Mutating a nanobody against a SAM-dependent methyltransferase

The target is a SAM-dependent methyltransferase from unclassified Flavobacteriales, or possibly one domain of it: MEKSKMKKMKWFENWFDSKYYQILYKNRNQEEAKLLIDNLINKFKPNKYSCFLDLCCGNGRHATYLNKQGFKVDGVDLSDKSLNIARKNKNQNLNFYCEDMREYVKNNKYDFILNLFTSFGYFETKQDNLRVIKNSCKSLKINGYFIIDFFNSEIIKKNIIEKEIKIINDIIFKINKSYDKEFIYKQIEINDKGSKYTFTEKVRLLNKSSFIDLSKGLNLRLEETFGDYYLNPFNELNSDRLIIVFKKINNYE

The binder starts as this nanobody: QLQLVESGGGLVQAGGSLRLSCTASGFTFRMGWFRQGPGKEREFVASIYAYGGGTNYADSVKGRFTISRDNAKNTLYLQMNSLKSEDTAVYYCAAFSLFFGFGGGPGYDVDYWGKGTRVTVSS

Modelled complex:
């Protein structure tokens, strides 16, 4: 088994490729995703055949929506199950790759790289996060945009609901949430008709300064910060999202 | 655990108005309303952010329904005007996740549901 296949077998690969992940998050629908995407299109007014990368594309719903708007879209995700669903919609301008975003690069290909819906911050080390941003910068065209949608870490910590129980299709999900200085944790205990499983989601607590620091030394300039899917300005005390827009600038700065 | 309690449902004549309320036992940043008509799946109606982040409406209710909230009282409202028979449903209060899981959008990933309040629109 080659080294890249071994990397695909990490703990988060097991969770995000499980049926329980799909069941727990099945009520995610496209309305809020369409809202964000529509507002980004209205704000940045991409050319008709602009090339997008949906980094951590999951089931491809957002990549498919972008493609239906007339854009060329590549989707990248680690989950083969998710991509098998996504590929049902593939066409000559909509392609999906099973790749690790720490390794994925296509020099100067994309006008827009989207890392939406809290798909950043799951890696164990800061160096892994740096690799993602560096490779995304390499994959952007000059004047292209790297757009990251993340939670507002301060609001999450202040409003955490530590324990919850969800019952979906007679499956019991007991969810325990906690955080330390570096990470927020969601432990998910599952009882599926007597069969028991435990998974943990672990996401690094990143703020605006964290993303700026990760971009240092790269040809990326901070252009905007938004706090919600209506693209209102970011306010650390009141916004539920942290949406960061980087623009790739000329190497000759 | 967050508790959501709806009220204000009832029988109303077509063209009439109703105001639904939902009291939450704690603060949450995004709340909304869903509804489930006879023989239909639960569908989104409207959502609202806590601090001026905006509102979102299903196309079928735009211009007729208004969502609002009182953050100090942890109370969500739905003003329903120009009601039609197709608005007949059980209306559910929802509190959305401050989503931080991998690979998914926040969408309408609902953490908590109320038990619902019935609205019947007669012709």
């Amino acid at each position: 088994m080659e080294k890249s296949k071994m990397k695909k077998m990490k703990w988060f690969e097991n969770w995000f490729d499980s049926k329980y992940y799909q069941i727990l998050y099945k009520n995610r629908n496209q309305e809020e995703a369409k809202l964000l995407i529509d507002n980004l299109i209205n704000k940045f007014k991409p050319n008709k055949y602009s090339c997008f990368l949906d980094l951590c594309c999951g089931n491809g719903r957002h990549a498919t929506y972008l493609n239906k708007q007339g854009f060329k879209v590549d989707g990248v995700d680690l989950s083969d199950k998710s991509l098998n669903i996504a590929r049902k919609n593939k066409n000559q301008n909509l392609n999906f790759y099973c790749e690790d975003m720490r390794e994925y690069v296509k020099n100067n290909k994309y006008d827009f790289i989207l890392n939406l819906f809290t798909s950043f911050g799951y890696f164990e080390t800061k160096q892994d996060n740096l690799r993602v941003i560096k490779n995304s910068c390499k994959s952007l065209k000059i004047n292209g945009y790297f757009i990251i949608d993340f939670f507002n870490s301060e609001i999450i910590k202040k409003n955490i609901i530590e324990k919850e129980i969800k019952i979906i299709n007679d499956i019991i999900f007991k969810i325990n949430k906690s955080y330390d200085k570096e990470f927020i944790y969601k432990q998910i205990e599952i009882n599926d008709k007597g069969s028991k499983y435990t998974f943990t989601e672990k996401v690094r607590l990143l703020n605006k300064s964290s993303f700026i620091d990760l971009s240092k030394g790269l040809n990326l300039r901070l252009e905007e910060t938004f706090g919600d899917y209506y693209l209102n300005p970011f306010n650390e005390l009141n916004s539920d999202r942290l949406i960061i827009v980087f623009k790739k600038i000329n190497n000759y700065e | 655990q967050l508790q959501l309690v709806e009220s204000g449902g009832g029988l109303v004549q077509a063209g009439g108005s109703l105001r639904l309320s939902c009291t939450a036992s704690g603060f949450t940043f995004r709340m909304g309303w869903f509804r489930q008509g006879p023989g239909k799946e639960r569908e989104f109606v409207a959502s609202i952010y806590a601090y001026g982040g905006g509102t979102n409406y299903a196309d079928s209710v735009k211009g007729r329904f208004t969502i609002s909230r009182d953050n100090a009282k942890n109370t969500l409202y739905l003003q329903m005007n120009s009601l039609k028979s197709e608005d007949t449903a059980v209306y559910y209060c929802a509190a959305f996740s401050l989503f931080f899981g991998f690979g998914g959008g926040p969408g309408y990933d609902v953490d908590y549901w109320g038990k619902g309040t019935r609205v019947t629109v007669s012709s």

The target site mixes hydrophobic residues, such as Phe16, Ile156 and Tyr230, with charged ones, such as Arg28, Glu32 and Lys186. All structures and outcomes here come from computation, and none has been measured. Numbering runs sequentially along each chain and follows no antibody scheme. Mutations are always in the binder, and the partners they touch are always in the target. Each mutant is built from and compared with the best design so far, called the reference.

The first mutant combines Tyr51Arg, Gly104Pro and Asp111Leu. The starting nanobody has no reliable placement on the target, so the old residues have no contacts to assign. The ranking is about the same, and the mutant's placement is also uncertain.

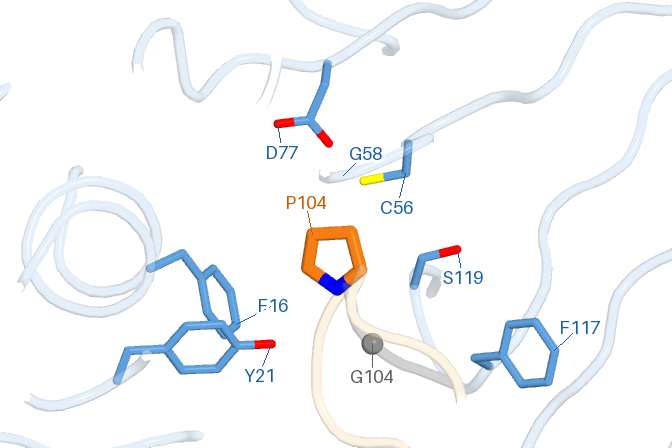
Gly104Pro near target Phe16, Tyr21 and Phe117, with the old side chain gray, the new one orange and target residues blue. Here and below, any dashes link polar atoms that lie close in one sampled model; the text follows the consensus of the predictions, so the two can differ.

Phe29Leu and Pro106Val alter two more residues without known partners. Again the ranking hardly moves and no dependable pose emerges, so the start remains the reference.

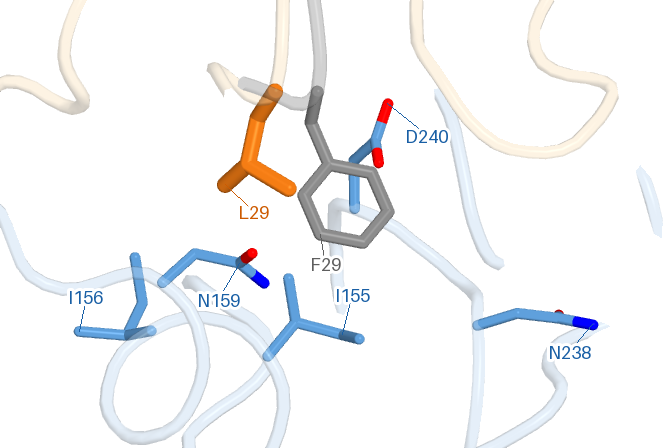
Phe29Leu near target Ile155, Ile156 and Asn159.

Phe29Pro replaces the same phenylalanine, this time alone. It ranks far better and becomes the reference. The nanobody now has a defined pose, with Pro29 against target Ile155, Ser239 and Asp240. Proline restricts the backbone as phenylalanine and leucine do not, so it may hold the first binding loop in a suitable shape.

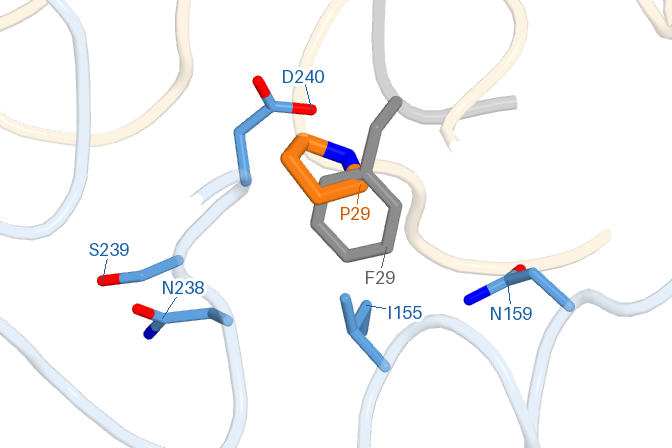
Phe29Pro beside target Ile155, Ser239 and Asp240.

Tyr49Trp enlarges a ring that rests on target Asp228, Tyr230 and Asp240. The mutant ranks far worse and can no longer be placed reliably. The bulkier indole may not fit the way this particular reference sits.

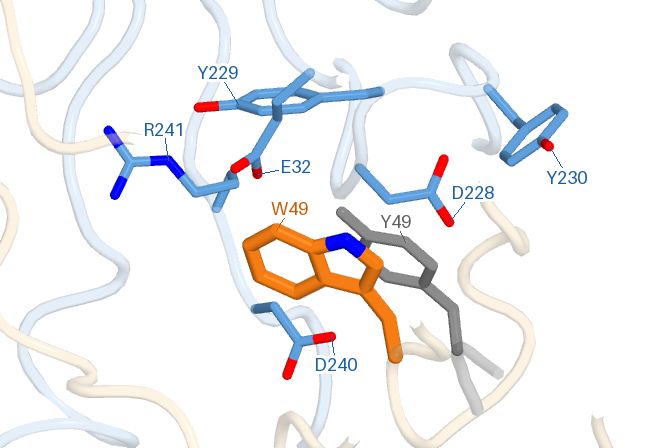
Tyr49Trp beside target Asp228, Tyr230 and Asp240.

Phe100Pro and Phe102Leu lie in CDR3, the long third binding loop. Phe100 only grazes target Tyr25 and Thr118, whereas Phe102 nestles among Trp11, Phe16, Thr118, Glu201 and Val203. The pair ranks better and is carried forward. The backbone of Pro100 hydrogen-bonds to target Arg28 and Lys186. Leu102 keeps the old partners, adding Tyr122 and a backbone bond to Glu201, so leucine appears sufficient for this largely hydrophobic patch. These gains may outweigh a lost backbone bond between binder Tyr108 and target Asn27.

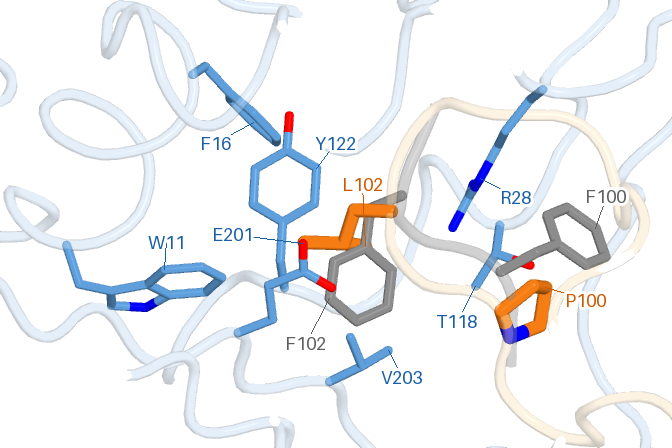
Phe102Leu and Phe100Pro among target Trp11, Phe16, Arg28 and Val203.

Tyr49Trp now comes with Gly101Ile. Tyr49 still rests on target Asp228, Tyr230 and Asp240, while Gly101 makes only glancing contacts, including with Tyr25 and Arg28. This mutant ranks better, and both mutations enter the reference. In a shifted pose, Trp49 lies against target Ile155, Ser239 and Asp240 and hydrogen-bonds to the Asn238 backbone. Ile101 meets Tyr21, Tyr25 and Arg28, and binder Arg30 gains a salt bridge to Asp240. Tryptophan's effect seems to depend on context, with the altered CDR3 perhaps allowing a pose that has room for it.

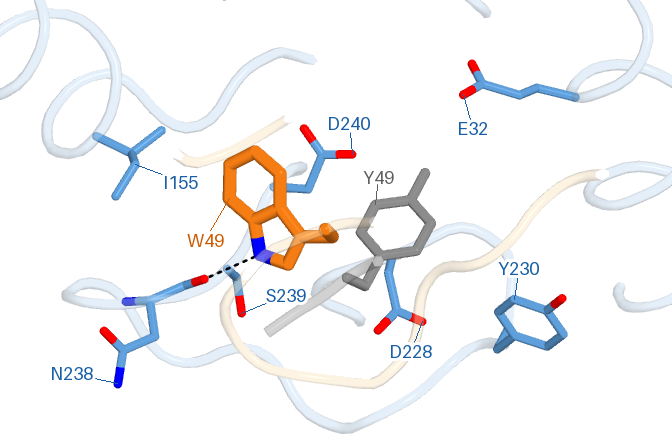
Tyr49Trp with target Ile155, Asn238, Ser239 and Asp240.

Trp49Lys and Phe99Gln replace that tryptophan and a ring lodged among target Ile156, Ile160, Lys177, Ile184 and Lys186. The result ranks far worse, with no trustworthy pose. Both mutations trade an aromatic surface for a flexible polar chain, which probably removes hydrophobic packing, though their shares cannot be separated.

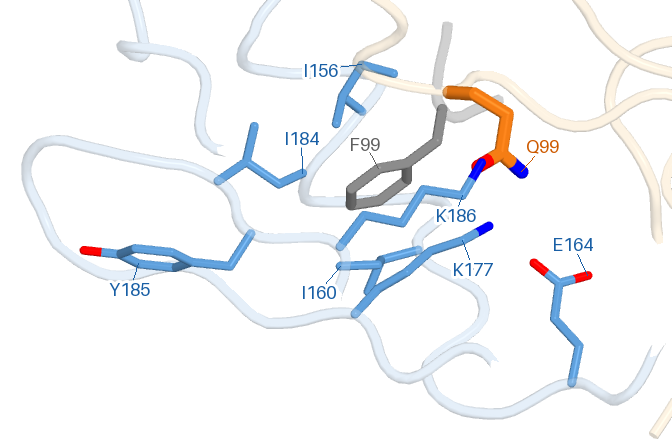
Phe99Gln near target Ile156, Ile160 and Ile184.

Gly53Ala, Phe99Leu and Leu102Arg come together. Gly53 skims target Asp228, Tyr230 and Asn232, Phe99 occupies the isoleucine cluster, and Leu102 touches Phe16, Tyr122, Glu201 and Val203. The trio ranks far worse, and the pose shifts. Leu99 retains only Ile156 and Ile160, while Arg102 loses Glu201 and Val203 and sits near target Arg28. Reduced packing and repulsion between positive charges are both plausible causes.

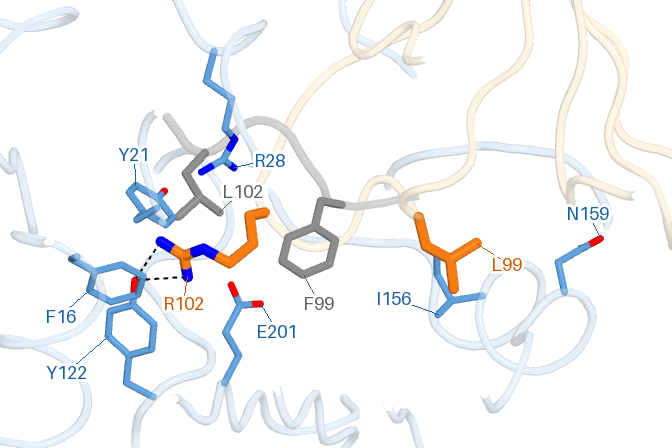
Leu102Arg and Phe99Leu near target Phe16, Arg28 and Ile156, with the old binder laid onto the new pose.

Pro100Phe restores the original residue where proline now contacts target Thr118 and Phe151. On its own, this mutation ranks far worse. Phe100 meets target Phe117 instead, and its neighbors rearrange: binder Ser97 loses its hydrogen bond to Lys177, and Phe99 loses Ile160. Proline itself therefore matters in this background, probably by shaping the loop.

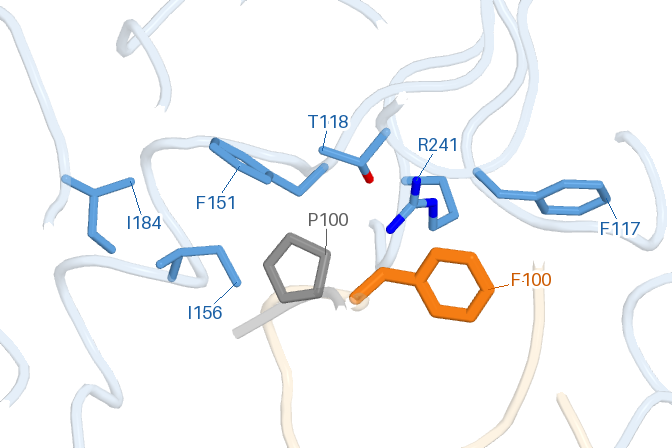
Pro100Phe beside target Phe117, Thr118 and Phe151.

Phe99Ile changes the ring in the isoleucine cluster, and Tyr112Gly removes one lying on target Ile161. This pair ranks far worse, and its placement becomes uncertain. A short, branched isoleucine may fill the cluster poorly, although glycine could also loosen the base of the loop.

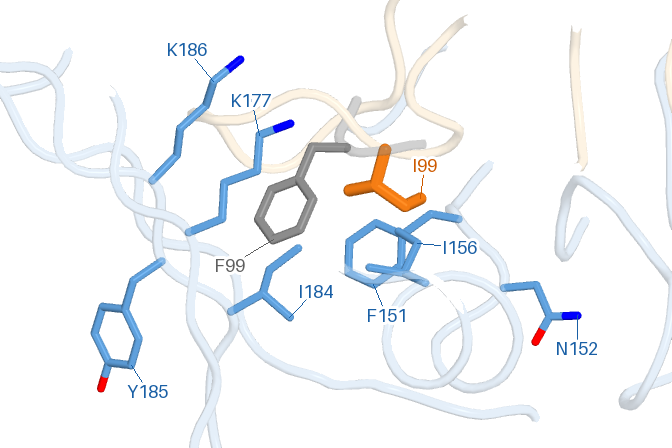
Phe99Ile near target Ile156, Ile184 and Lys186, with the mutant laid onto the reference pose.

The next mutant carries Asn56Gln, Phe99Met and Pro100His. The old residues touch target Glu32, the isoleucine cluster, and Thr118 with Phe151, respectively. It ranks far worse and adopts a different pose. Gln56 hydrogen-bonds to target Asp228, Met99 moves to Leu24, Lys166 and Ile175, and His100 lies on Tyr25. Losing the Phe99 and Pro100 pair likely unseats CDR3.

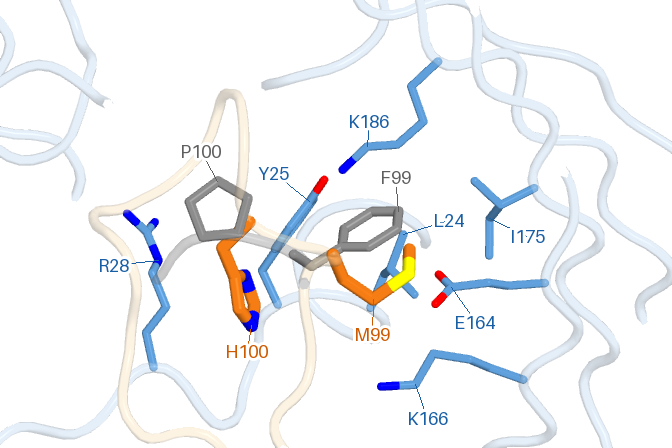
Phe99Met and Pro100His near target Leu24, Tyr25 and Ile175, with the old binder laid onto the new pose.

Arg30Lys alters the salt bridge to target Asp240, while Pro106Asn replaces a residue touching Gln30, Ala33, His62 and Phe117. The mutant ranks about level with the reference and is not kept. Lys30 pairs with both Glu32 and Asp240, and Asn106 stays on Phe117, hydrogen-bonding to its backbone. New polar contacts may roughly offset the lost packing.

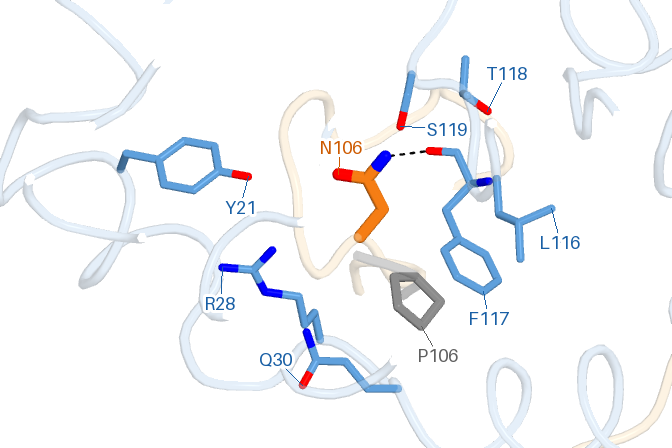
Pro106Asn near target Gln30, Phe117 and Thr118.

Tyr108Asp and Asp111Asn follow. Tyr108 hydrogen-bonds to target Arg241, and Asp111 forms a salt bridge with Lys177 while touching Ile161 and the like-charged Glu164. The ranking is far worse. Asp108 merely brushes Asn27 and Asn29, and Asn111 keeps only Ile161. Losing the ring, the salt bridge or both seems to cost more than any relief from repulsion returns.

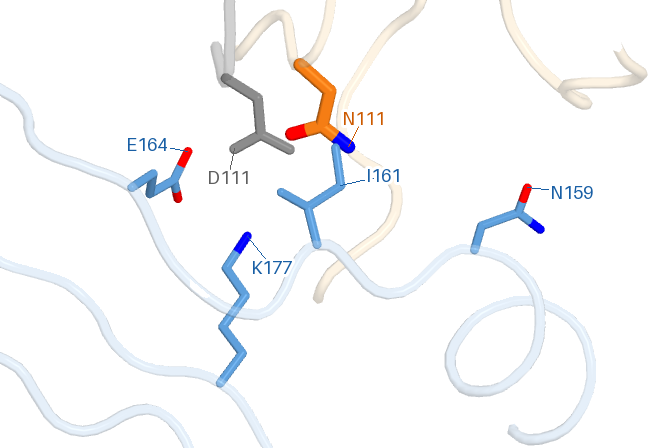
Asp111Asn beside target Ile161, Glu164 and Lys177.

Trp49Arg and Tyr108Phe remove the indole lying on target Ile155 and Ser239 and the hydroxyl of the tyrosine bonded to Arg241. Together they rank far worse. Arg49 forms a salt bridge with Asp240 but gives up Ile155, Ser239 and the Asn238 bond, while Phe108 settles against Asn27 and Asn29. A complementary charge may be a poor substitute for broad aromatic packing, though the missing hydroxyl could also contribute.

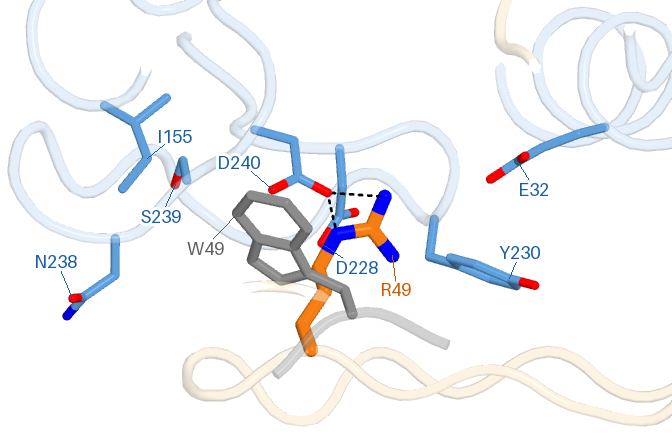
Trp49Arg near target Ile155, Asp228 and Asp240.

Gly107Asn and Tyr112His change a glycine lightly touching target Arg28, Asn29 and Glu32, and the tyrosine on Ile161. This mutant ranks worse. Asn107 finds no lasting partner, His112 scarcely reaches Ile161, and binder Pro106 loses Ala33 and Phe117. Glycine may permit a turn that keeps the adjacent proline seated.

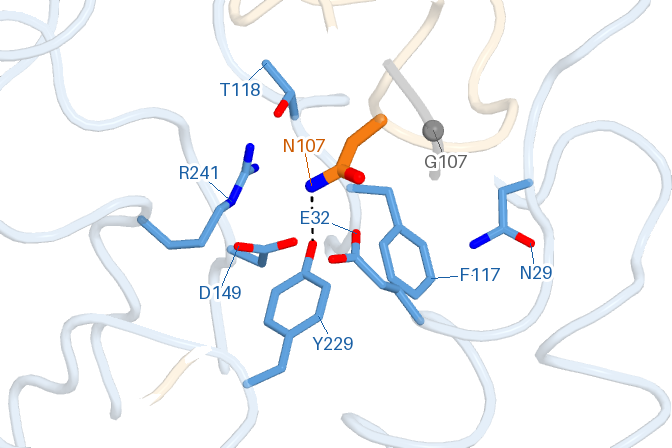
Gly107Asn near target Asn29, Glu32 and Phe117.

Asn56Tyr, Asp109Glu and Tyr112Ser are made together. Asn56 touches target Glu32, Asp109 lies on Tyr25 and pairs with Lys166, and Tyr112 rests on Ile161. The combination ranks far better and becomes the reference. Tyr56 spreads across target Glu32, Leu35, Tyr229 and Tyr230 and hydrogen-bonds to the Tyr229 backbone. The longer Glu109 reaches both Lys166 and Lys186, while Ser112 has no steady partner. The added packing and salt bridge probably explain the gain, but neither is tested alone. Binder Tyr108 loses its bond to Arg241, so that bond, like the ring at position 112, appears dispensable here.

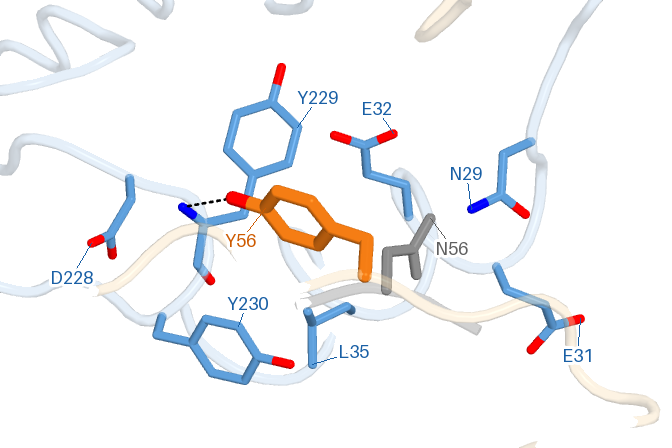
Asn56Tyr among target Glu32, Leu35, Tyr229 and Tyr230.

This mutant is the best design overall, ranking far better than the start with a confidently predicted interface. It carries Phe29Pro, Tyr49Trp, Asn56Tyr, Phe100Pro, Gly101Ile, Phe102Leu, Asp109Glu and Tyr112Ser, and reads: QLQLVESGGGLVQAGGSLRLSCTASGFTPRMGWFRQGPGKEREFVASIWAYGGGTYYADSVKGRFTISRDNAKNTLYLQMNSLKSEDTAVYYCAAFSLFPILGGGPGYEVDSWGKGTRVTVSS

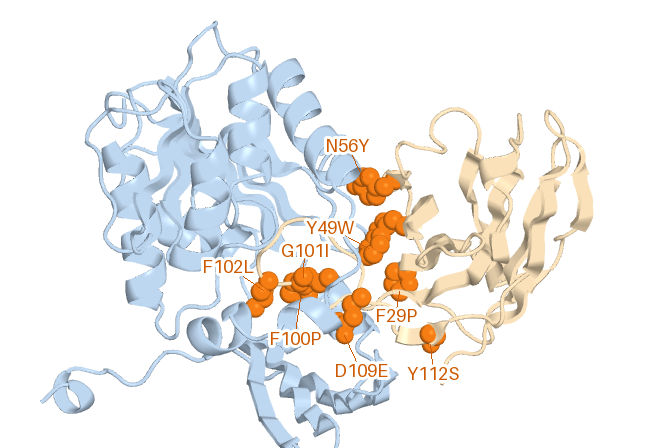
The whole final complex, with the target pale blue, the binder pale orange and side chains that differ from the start as orange spheres.

Against this target, the predictions favor a CDR3 that presents hydrophobic side chains from a well-shaped backbone. Binder Phe99 fills the cluster of target Ile156, Ile160 and Ile184, Ile101 covers Tyr25, and Leu102 fits against Trp11, Phe16 and Val203. Proline at binder positions 29 and 100 has the most direct support, since single mutations test each. Binder glycines 103 to 105 offer their backbones to target Arg28.

Outside that loop, the predictions favor large aromatics that also hydrogen-bond to the target's backbone: binder Tyr56 beside Tyr229 and, where the pose accommodates it, Trp49 beside Ile155 and Asn238. Matched charges complete the interface, with a positive residue at binder position 30 facing Asp240 and acids at 109 and 111 facing Lys166, Lys177 and Lys186.

The predictions disfavor returning binder position 100 to phenylalanine. They also argue against a nonaromatic residue at 99, a positive charge at 49 or 102, and replacing binder Gly107, Tyr108 or Asp111, although those cautions rest on mutants with several mutations at once.